# A nanobody against a Kibdelosporangium nucleotide-binding domain

A histidine on a helix, the only ionizable side chain among largely nonpolar and hydroxyl-bearing neighbours, marked this site on a nucleotide-binding domain containing protein from Kibdelosporangium philippinense. All structures and outcomes described here were computed, and none was measured experimentally.

Target sequence: MGAAKPGPLSLSSNPPLSGKAAVLACGPSEQVTAMINAGRPDVPLIRSTPERVPELALDLVERGCRRLVVAGTEASHAVVSALGITSGTIGELEDAGVPWIHTRDLALLLVPDGFGEPELFVDATAT

Starting nanobody (VHH), numbered sequentially along the chain: QVQLQESGGGLVQPGGSLRLSCAASGTSLSKGHLGWYRQAPGKERELVASIYPSGFTVYAESVEGRFTISRDNVKNTLYLQMNSLKPEDTAMYYCRDNDRGSWGQGTQVTVSS

Predicted complex (target, then binder):
């Protein structure tokens, strides 16, 4: 239950996710701070730039990530492009009306800049 | 200033088809995350379909296989092709630029025998 710090969960040192959730975030946010404070060692939180996010997303999926939260408008567009996915279905809505999108093997929560309450990432990665 | 204008709604019998258009001015739709939403009387507005800049499309389960979202970058227009229409598809339909939060004014679709 201990805190998962950014950085130690970097791409090159990440353990297999075993179908668990991960968060890719660009820039500081209340949601990133809340994830750090909640101490989620089983949920990688990777902070990066939109330019690096595509390769990080591909690595997470290759390592078995089943639920991927992407924070940032540019980051979200870049991840969708990099994953090469063609279609998805609207699933459950998180707070602020942001929907999970279900694809064949991956659920995506694509969070635009400035959307959501501080606990959005903590709640989305629960269970 | 961004303006979105929907058209193509109307009255159609069950099983029929309609194509909605959303013409944009003041912004390019080619790089946006765009969507169609609908609101039936007494219900909350719901996402029907959206499309990302990459061409990735997302649909509500209730319309999957019947509706197709597309974009024409030359005409700067978003489309919703609606086939096999059902009475429960009756609603005011809105287009939206999801990155900016901009809405169109809506076009009414009524499916009635």
């Amino acid at each position: 239950m201990g805190a998962a710090k950014p950085g130690p969960l970097s791409l090159s040192s990440n353990p297999p996710l075993s179908g668990k959730a991960a968060v890719l975030a660009c820039g500081p946010s209340e949601q990133v701070t809340a994830m750090i404070n909640a101490g989620r060692p089983d949920v990688p939180l990777i902070r990066s730039t939109p330019e690096r996010v595509p390769e990080l997303a591909l690595d997470l999926v290759e390592r078995g990530c089943r639920r991927l939260v992407v924070a940032g408008t540019e980051a979200s567009h870049a991840v969708v492009s990099a994953l090469g996915i063609t279609s998805g279905t609207i699933g459950e809505l998180e707070d602020a009306g942001v929907p999970w999108i279900h694809t064949r093997d991956l659920a995506l929560l694509l969070v635009p800049d400035g959307f959501g309450e501080p606990e959005l990432f903590v709640d989305a990665t629960a269970t | 200033q961004v303006q979105l204008q929907e058209s193509g709604g109307g009255l159609v019998q069950p099983g029929g088809s309609l194509r909605l258009s959303c013409a944009a001015s003041g912004t390019s739709l080619s790089k946006g995350h765009l969507g169609w939403y609908r609101q039936a009387p007494g219900k909350e507005r719901e996402l029907v379909a959206s499309i990302y800049p990459s061409g990735f499309t997302v649909y509500a389960e209730s319309v999957e296989g019947r509706f197709t979202i597309s974009r024409d970058n030359v005409k700067n227009t978003l489309y919703l092709q609606m086939n096999s229409l059902k009475p429960e598809d009756t609603a005011m339909y809105y287009c939206r630029d999801n990155d900016r939060g901009s809405w169109g004014q809506g076009t009414q679709v009524t499916v009635s025998s």

That histidine, target His77, shared its helix with Val80. Nearby, the nanobody's CDR2 loop ran alongside the target strand spanning Ser87 to Ile90. Every replacement was made in the binder, and each variant was built from and compared with the current lead, initially the starting design.

## CDR2 along the strand and helix

The first variant combined V58L and Y59F in CDR2. Binder Val58 had rested against target Gly88, Thr89, Ile90 and Ile101, while Tyr59 formed backbone hydrogen bonds with Gly88 and Ile90. The variant was predicted to bind worse and was set aside. Both positions kept their partners, and although binder Phe56 lost touch with target Thr103, the contacts offered no clear explanation.

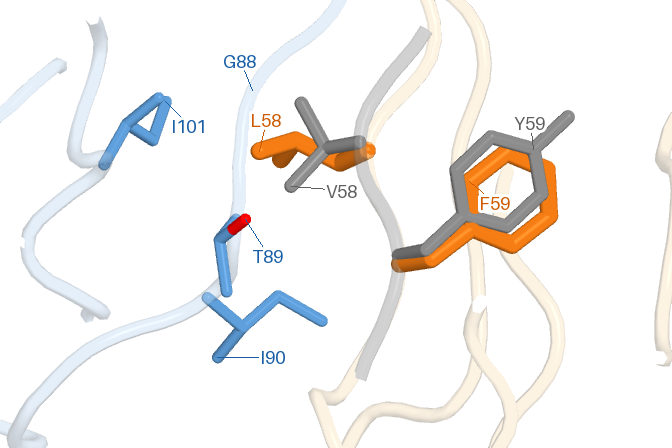
V58L and Y59F beside target Gly88, Thr89, Ile90 and Ile101, with old side chains gray, new ones orange and target residues blue. Dashes in these pictures mark polar contacts in a single prediction; the text goes by what most predictions agree on, which may be fewer bonds.

S54F replaced a CDR2 serine that had touched target Ser81. Predicted binding was tighter, and this variant became the current lead. In a shifted pose, Phe54 lay across target Thr73, Ser76, His77 and Val80, while binder Tyr52 and Pro53 withdrew from that helix and Phe56 reached target Leu110. The ring probably covered helix surface that serine was too small to bury.

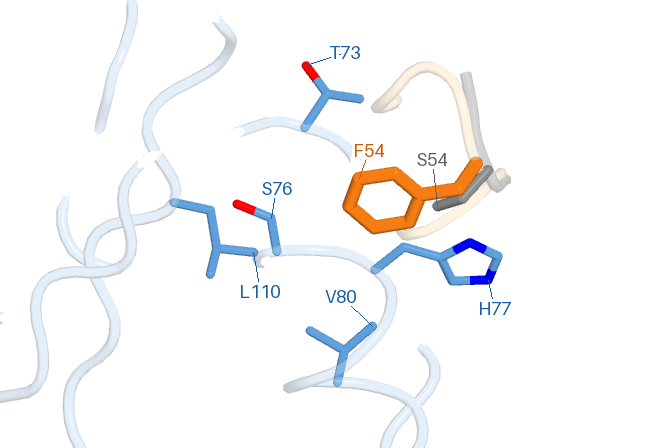
S54F with target Thr73, Ser76, His77, Val80 and Leu110, the old binder superposed on the new pose.

Y52M was paired with N98Q. CDR2 Tyr52 had contacted target Ile101 and Leu110, whereas CDR3 Asn98 only grazed Gly97 and Phe115. The variant was predicted to bind about as well as the current lead, which was retained. Met52 kept Leu110 alone and Gln98 found no stable partner, suggesting that a flexible nonpolar chain could stand in for the tyrosine.

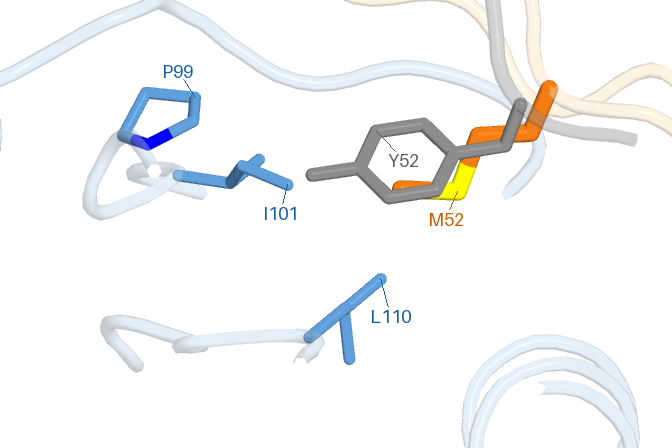
Y52M near target Pro99, Ile101 and Leu110.

Y52I and Y59L together altered the tyrosine facing target Ile101 and Leu110 and the tyrosine whose backbone paired with Gly88 and Ile90. The pair was predicted to bind far worse. No reliable pose emerged. Isoleucine branches close to the backbone and may have fitted less readily than methionine, but either replacement could have been responsible.

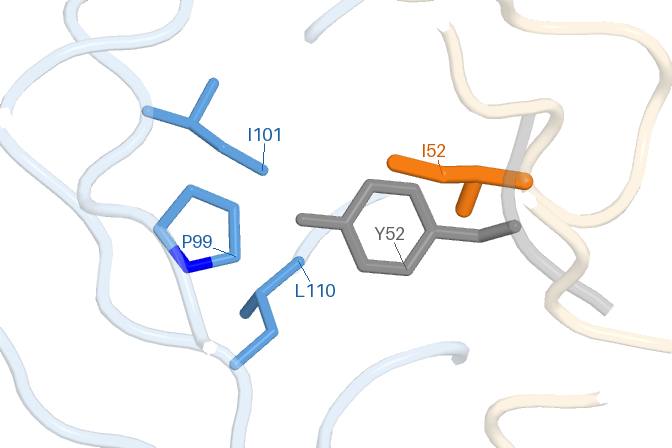
Y52I near target Pro99, Ile101 and Leu110.

## The nonpolar patch between helix and strand

F56Y added a hydroxyl to the CDR2 ring that contacted target Val80, Ile85, Thr86, Ser87, Ile101 and Leu110. This variant was predicted to bind much more weakly. The pose moved, leaving Tyr56 with only Val80, Ile85 and Leu110. Binder Thr57 lost its backbone hydrogen bonds to target Thr86 and Gly88, and Phe54 lost Thr73, although Asn98 gained Phe115. The hydroxyl was probably hard to accommodate among nonpolar groups, which may have pushed the loop off the strand.

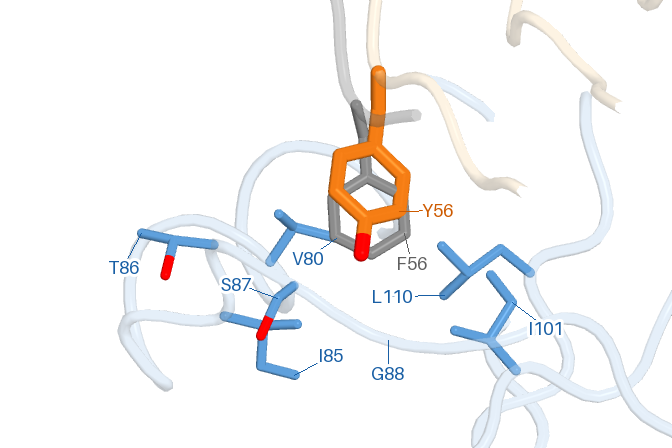
F56Y among target Val80, Ile85, Thr86, Ser87, Gly88, Ile101 and Leu110.

F54N with F56Y changed both the ring on the target's His77 helix and the ring beside Val80 and Ile85. Binding was predicted to be far worse, and the binder could not be placed with confidence. Since F56Y was damaging alone, the contribution of the small polar asparagine remained unknown.

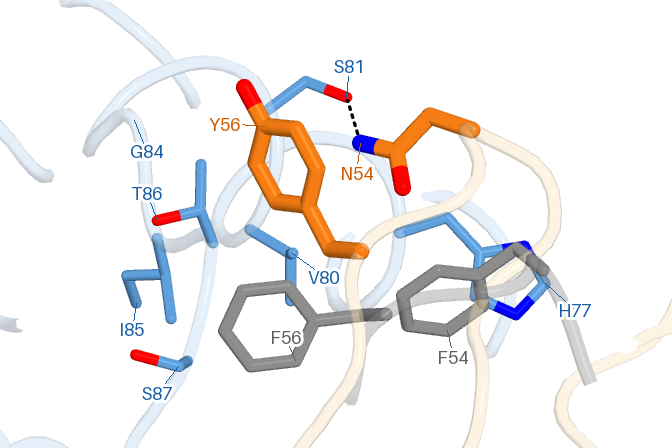
F56Y and F54N near target His77, Val80, Ser81, Ile85 and Thr86.

Another variant joined Y52I to T57V. Binder Tyr52 had faced target Ile101 and Leu110, and the Thr57 backbone had bonded to Thr86 and Gly88. It was predicted to bind far more weakly, with no dependable pose. Valine resembles threonine in shape but lacks its hydroxyl. The recurrence of Ile52 cast suspicion on that residue without isolating it.

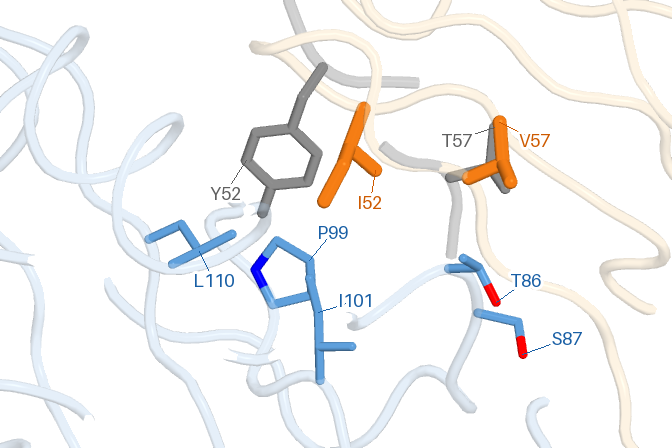
T57V and Y52I near target Thr86, Ser87, Pro99, Ile101 and Leu110.

## The helix face

F54M and N98S replaced the ring spanning target Thr73, Ser76, His77 and Val80 and the asparagine that brushed Gly97 and Phe115. The prediction was for weaker binding. After a shift in pose, Met54 reached only His77 and Val80, Ser98 had no lasting contact, and binder Pro53 returned to His77. Reduced helix coverage was a plausible cause, though Ser98 may have contributed.

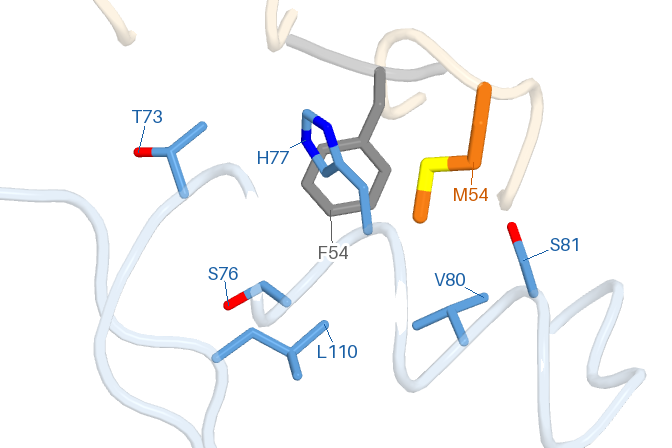
F54M against target Thr73, Ser76, His77, Val80, Ser81 and Leu110.

F54S removed the same helix-covering ring, accompanied by V58I at the valine touching target Gly88, Ile90 and Ile101. This combination was predicted to bind worse. Ile58 kept those partners, but Ser54 touched only Ser81. The pose moved so that binder Tyr52 and Pro53 met the helix again and Phe56 left target Leu110. This reversal of the earlier rearrangement pointed to the missing ring as the likely cause.

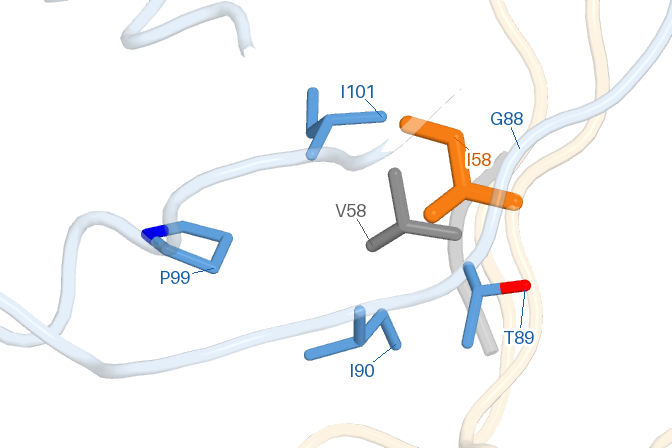
V58I beside target Gly88, Thr89, Ile90, Pro99 and Ile101.

F54G alone deleted the side chain lying on target Thr73, Ser76, His77 and Val80. Much weaker binding was predicted. Gly54 made no persistent contact, and the binder shifted: Tyr52 and Pro53 met target His77, Phe56 traded Leu110 for Gly88, and Val58 lost Gly88. Glycine presumably both gave up the helix packing and loosened the loop.

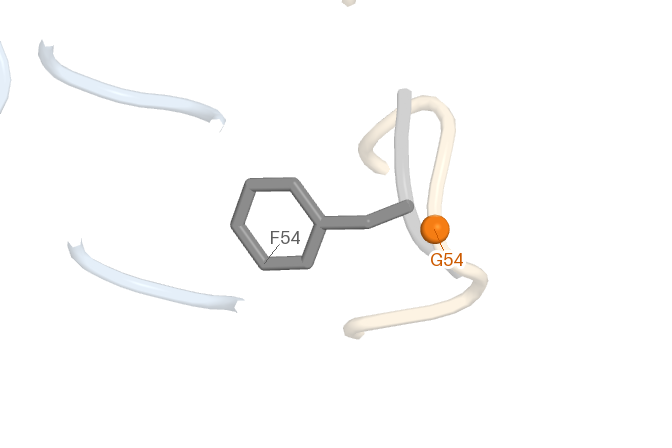
F54G with the old binder superposed on the new pose and no target residue near enough to be drawn.

## The central patch and adjoining strand

F56H put an imidazole in place of the phenyl ring surrounded by target residues including Val80, Ile85, Ile101 and Leu110. The variant was predicted to bind far worse and yielded no trustworthy pose. As with tyrosine, aromatic character was insufficient, probably because polar atoms are costly to bury without hydrogen-bond partners.

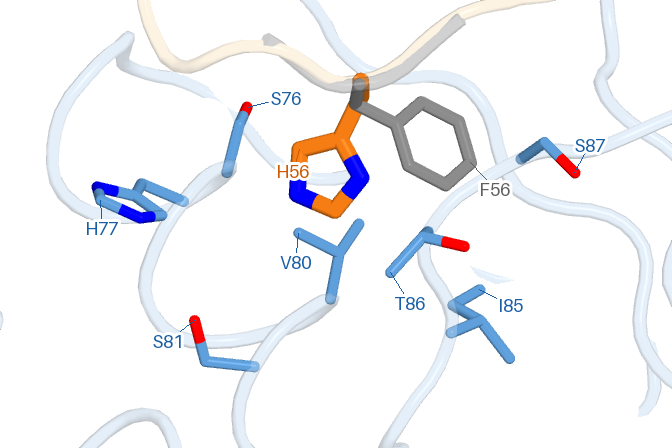
F56H near target His77, Val80, Ile85, Thr86 and Ser87, with the variant superposed on the earlier pose.

T57N and Y59I changed the binder residues whose backbones bonded to target Thr86, Gly88 and Ile90. Predicted binding weakened sharply, and the complex had no well-defined arrangement. Side chains influence backbone shape, so asparagine, which favors extended strands less than threonine does, may have disturbed the pairing. Its effect could not be separated from that of Ile59.

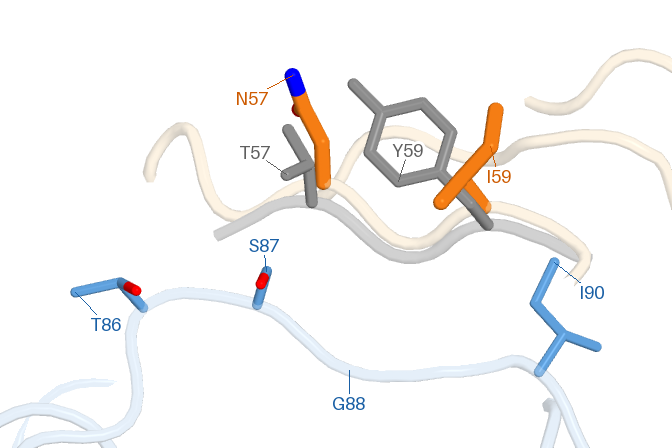
Y59I and T57N along target Thr86, Ser87, Gly88 and Ile90.

In the F54Y and F56D variant, the replaced rings had covered the target's His77 helix and the Ile85 patch, respectively. It was predicted to bind much worse, and its placement was uncertain. A carboxylate in nonpolar surroundings was the likelier liability, leaving tyrosine at position 54 unresolved.

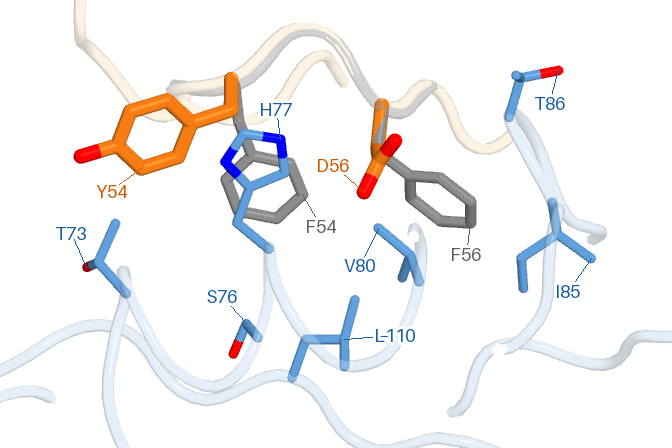
F56D and F54Y near target Thr73, His77, Val80, Ile85 and Leu110, with the variant superposed on the earlier pose.

F54M and F56W exchanged those same rings, on the helix and the patch, for a flexible chain and a larger ring. Far weaker binding was predicted, without a credible pose. Met54 had previously allowed a defined complex, so the bulk of tryptophan may have been the added problem.

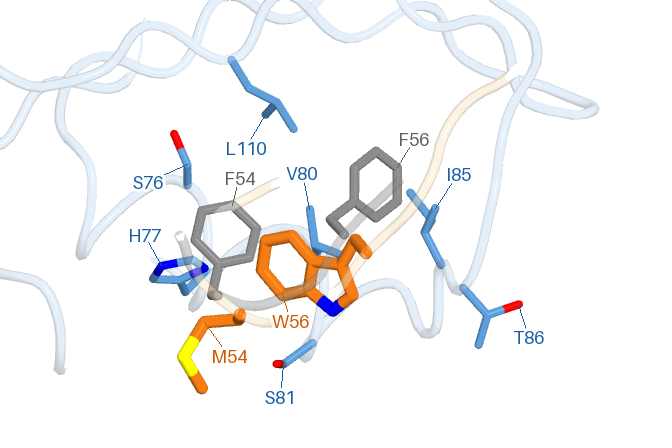
F56W and F54M near target His77, Val80, Ile85, Thr86 and Leu110.

F56L was combined with V58I. Binder Phe56 had reached from target Ile85, Thr86 and Ser87 to Val80, Ile101 and Leu110, and Val58 had touched Gly88, Ile90 and Ile101. This variant was predicted to bind better and became the current lead. Leu56 retained only Ile85, Thr86 and Ser87, while Ile58 kept the valine's partners. The contacts did not explain the gain. A smaller nonpolar residue beside a larger one may have fitted the strand better, but neither could be credited alone.

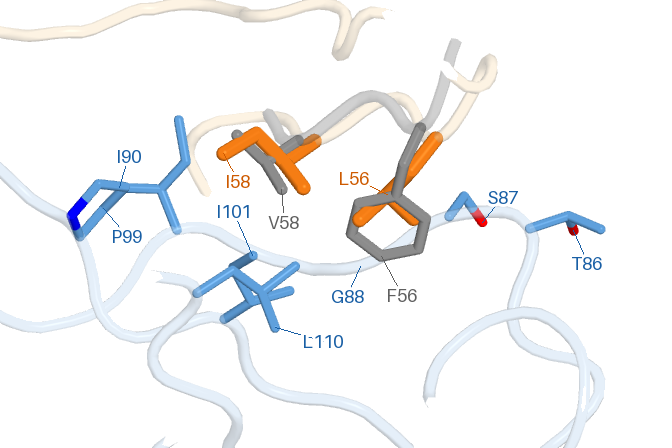
F56L and V58I with target Thr86, Ser87, Gly88, Ile90, Pro99, Ile101 and Leu110.

L56D and I58L then altered the leucine against target Ile85, Thr86 and Ser87 and the isoleucine against Gly88, Ile90 and Ile101. The variant was predicted to bind far more weakly, and no convincing pose was found. Burying the charge of Asp56 was again the probable cost, although Leu58 had also appeared in an earlier variant with weaker predicted binding.

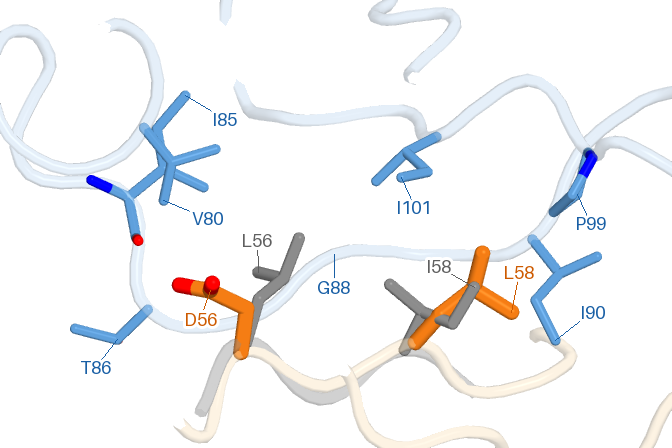
L56D and I58L near target Val80, Ile85, Gly88, Ile90 and Ile101, with the variant superposed on the earlier pose.

## CDR1 and the strand pairing

H33R and L34V changed CDR1 residues that had no consistent contact with the target. The pair was predicted to bind more tightly and was carried forward as the current lead. Arg33 formed a hydrogen bond to the backbone of target Gly97 and lay against Pro99. Val34 remained out of contact, and binder Phe54 gained target Leu110. Arginine's reach offered a plausible explanation, though an indirect effect of Val34 was not excluded.

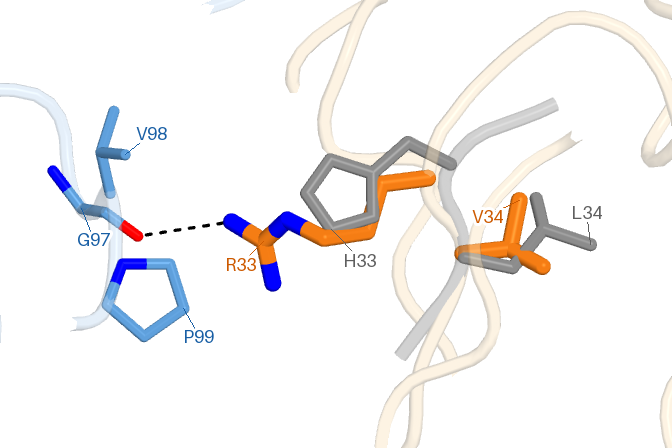
H33R and L34V with target Gly97, Val98 and Pro99, the old binder superposed on the new pose.

Y59M replaced the CDR2 tyrosine whose backbone bonded to target Gly88 and Ile90. Predicted binding was essentially unchanged, so the current lead stayed. Met59 preserved the hydrogen bonds, suggesting that the ring itself was dispensable.

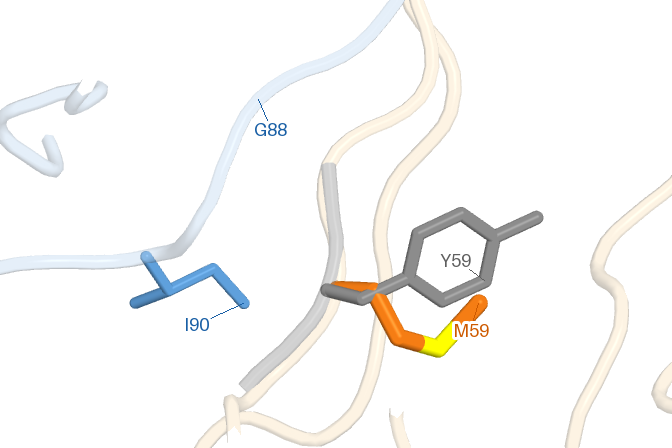
Y59M beside target Gly88 and Ile90.

T57A and Y59N changed the binder residues paired through their backbones with target Thr86, Gly88 and Ile90. The variant was predicted to bind worse. Asn59 kept its hydrogen bonds, but Ala57 lost its own and merely skimmed Thr86, Ser87 and Gly88. Binder Phe54 also lost target Leu110, and Ile58 lost Pro99. Threonine may have helped hold the extended backbone shape, although it was never replaced alone.

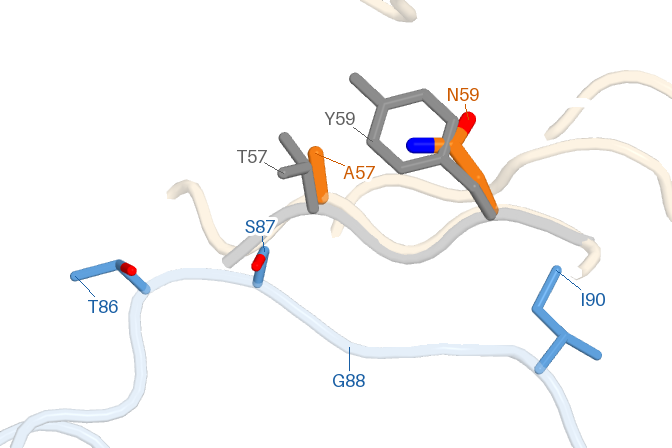
Y59N and T57A along target Thr86, Ser87, Gly88 and Ile90.

## The whole interface

The best design carried H33R, L34V, S54F, F56L and V58I. It was predicted to bind far better than the starting nanobody, with a confidently modelled interface.

Final sequence: QVQLQESGGGLVQPGGSLRLSCAASGTSLSKGRVGWYRQAPGKERELVASIYPFGLTIYAESVEGRFTISRDNVKNTLYLQMNSLKPEDTAMYYCRDNDRGSWGQGTQVTVSS

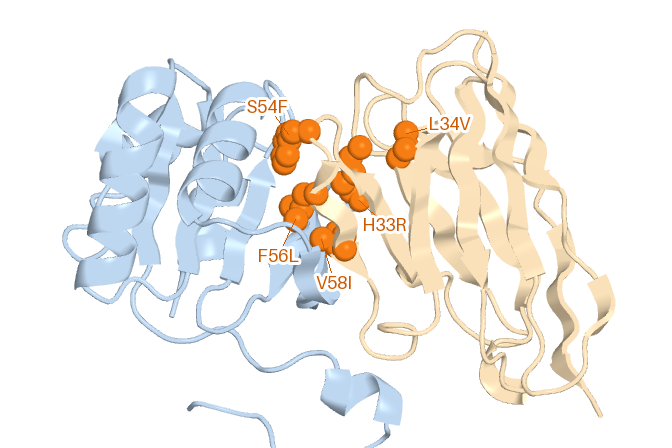
The final complex, with the target pale blue, the binder pale orange and side chains differing from the start as orange spheres.

The predictions favored a CDR2 backbone paired with target Thr86, Gly88 and Ile90 through binder positions 57 and 59. Threonine remained the preferred residue at 57, while 59 accepted tyrosine or methionine. Around that pairing, they favored a broad nonpolar ring at 54 across the His77 helix, and leucine at 56 together with isoleucine at 58. Position 52 tolerated tyrosine or methionine against target Leu110. Arginine at 33, introduced with Val34, extended the interface to target Gly97 and Pro99. Binder Leu47 against target Ile90 and Pro99, Glu64 bonded to Thr89, and Asp99 against Phe115 completed the site but were never varied.

The predictions argued most clearly against shrinking position 54 and against polar groups at 56. Charge or extra bulk at 56, isoleucine at 52, leucine at 58 and replacements of Thr57 were also disfavored, though only in combination with other changes.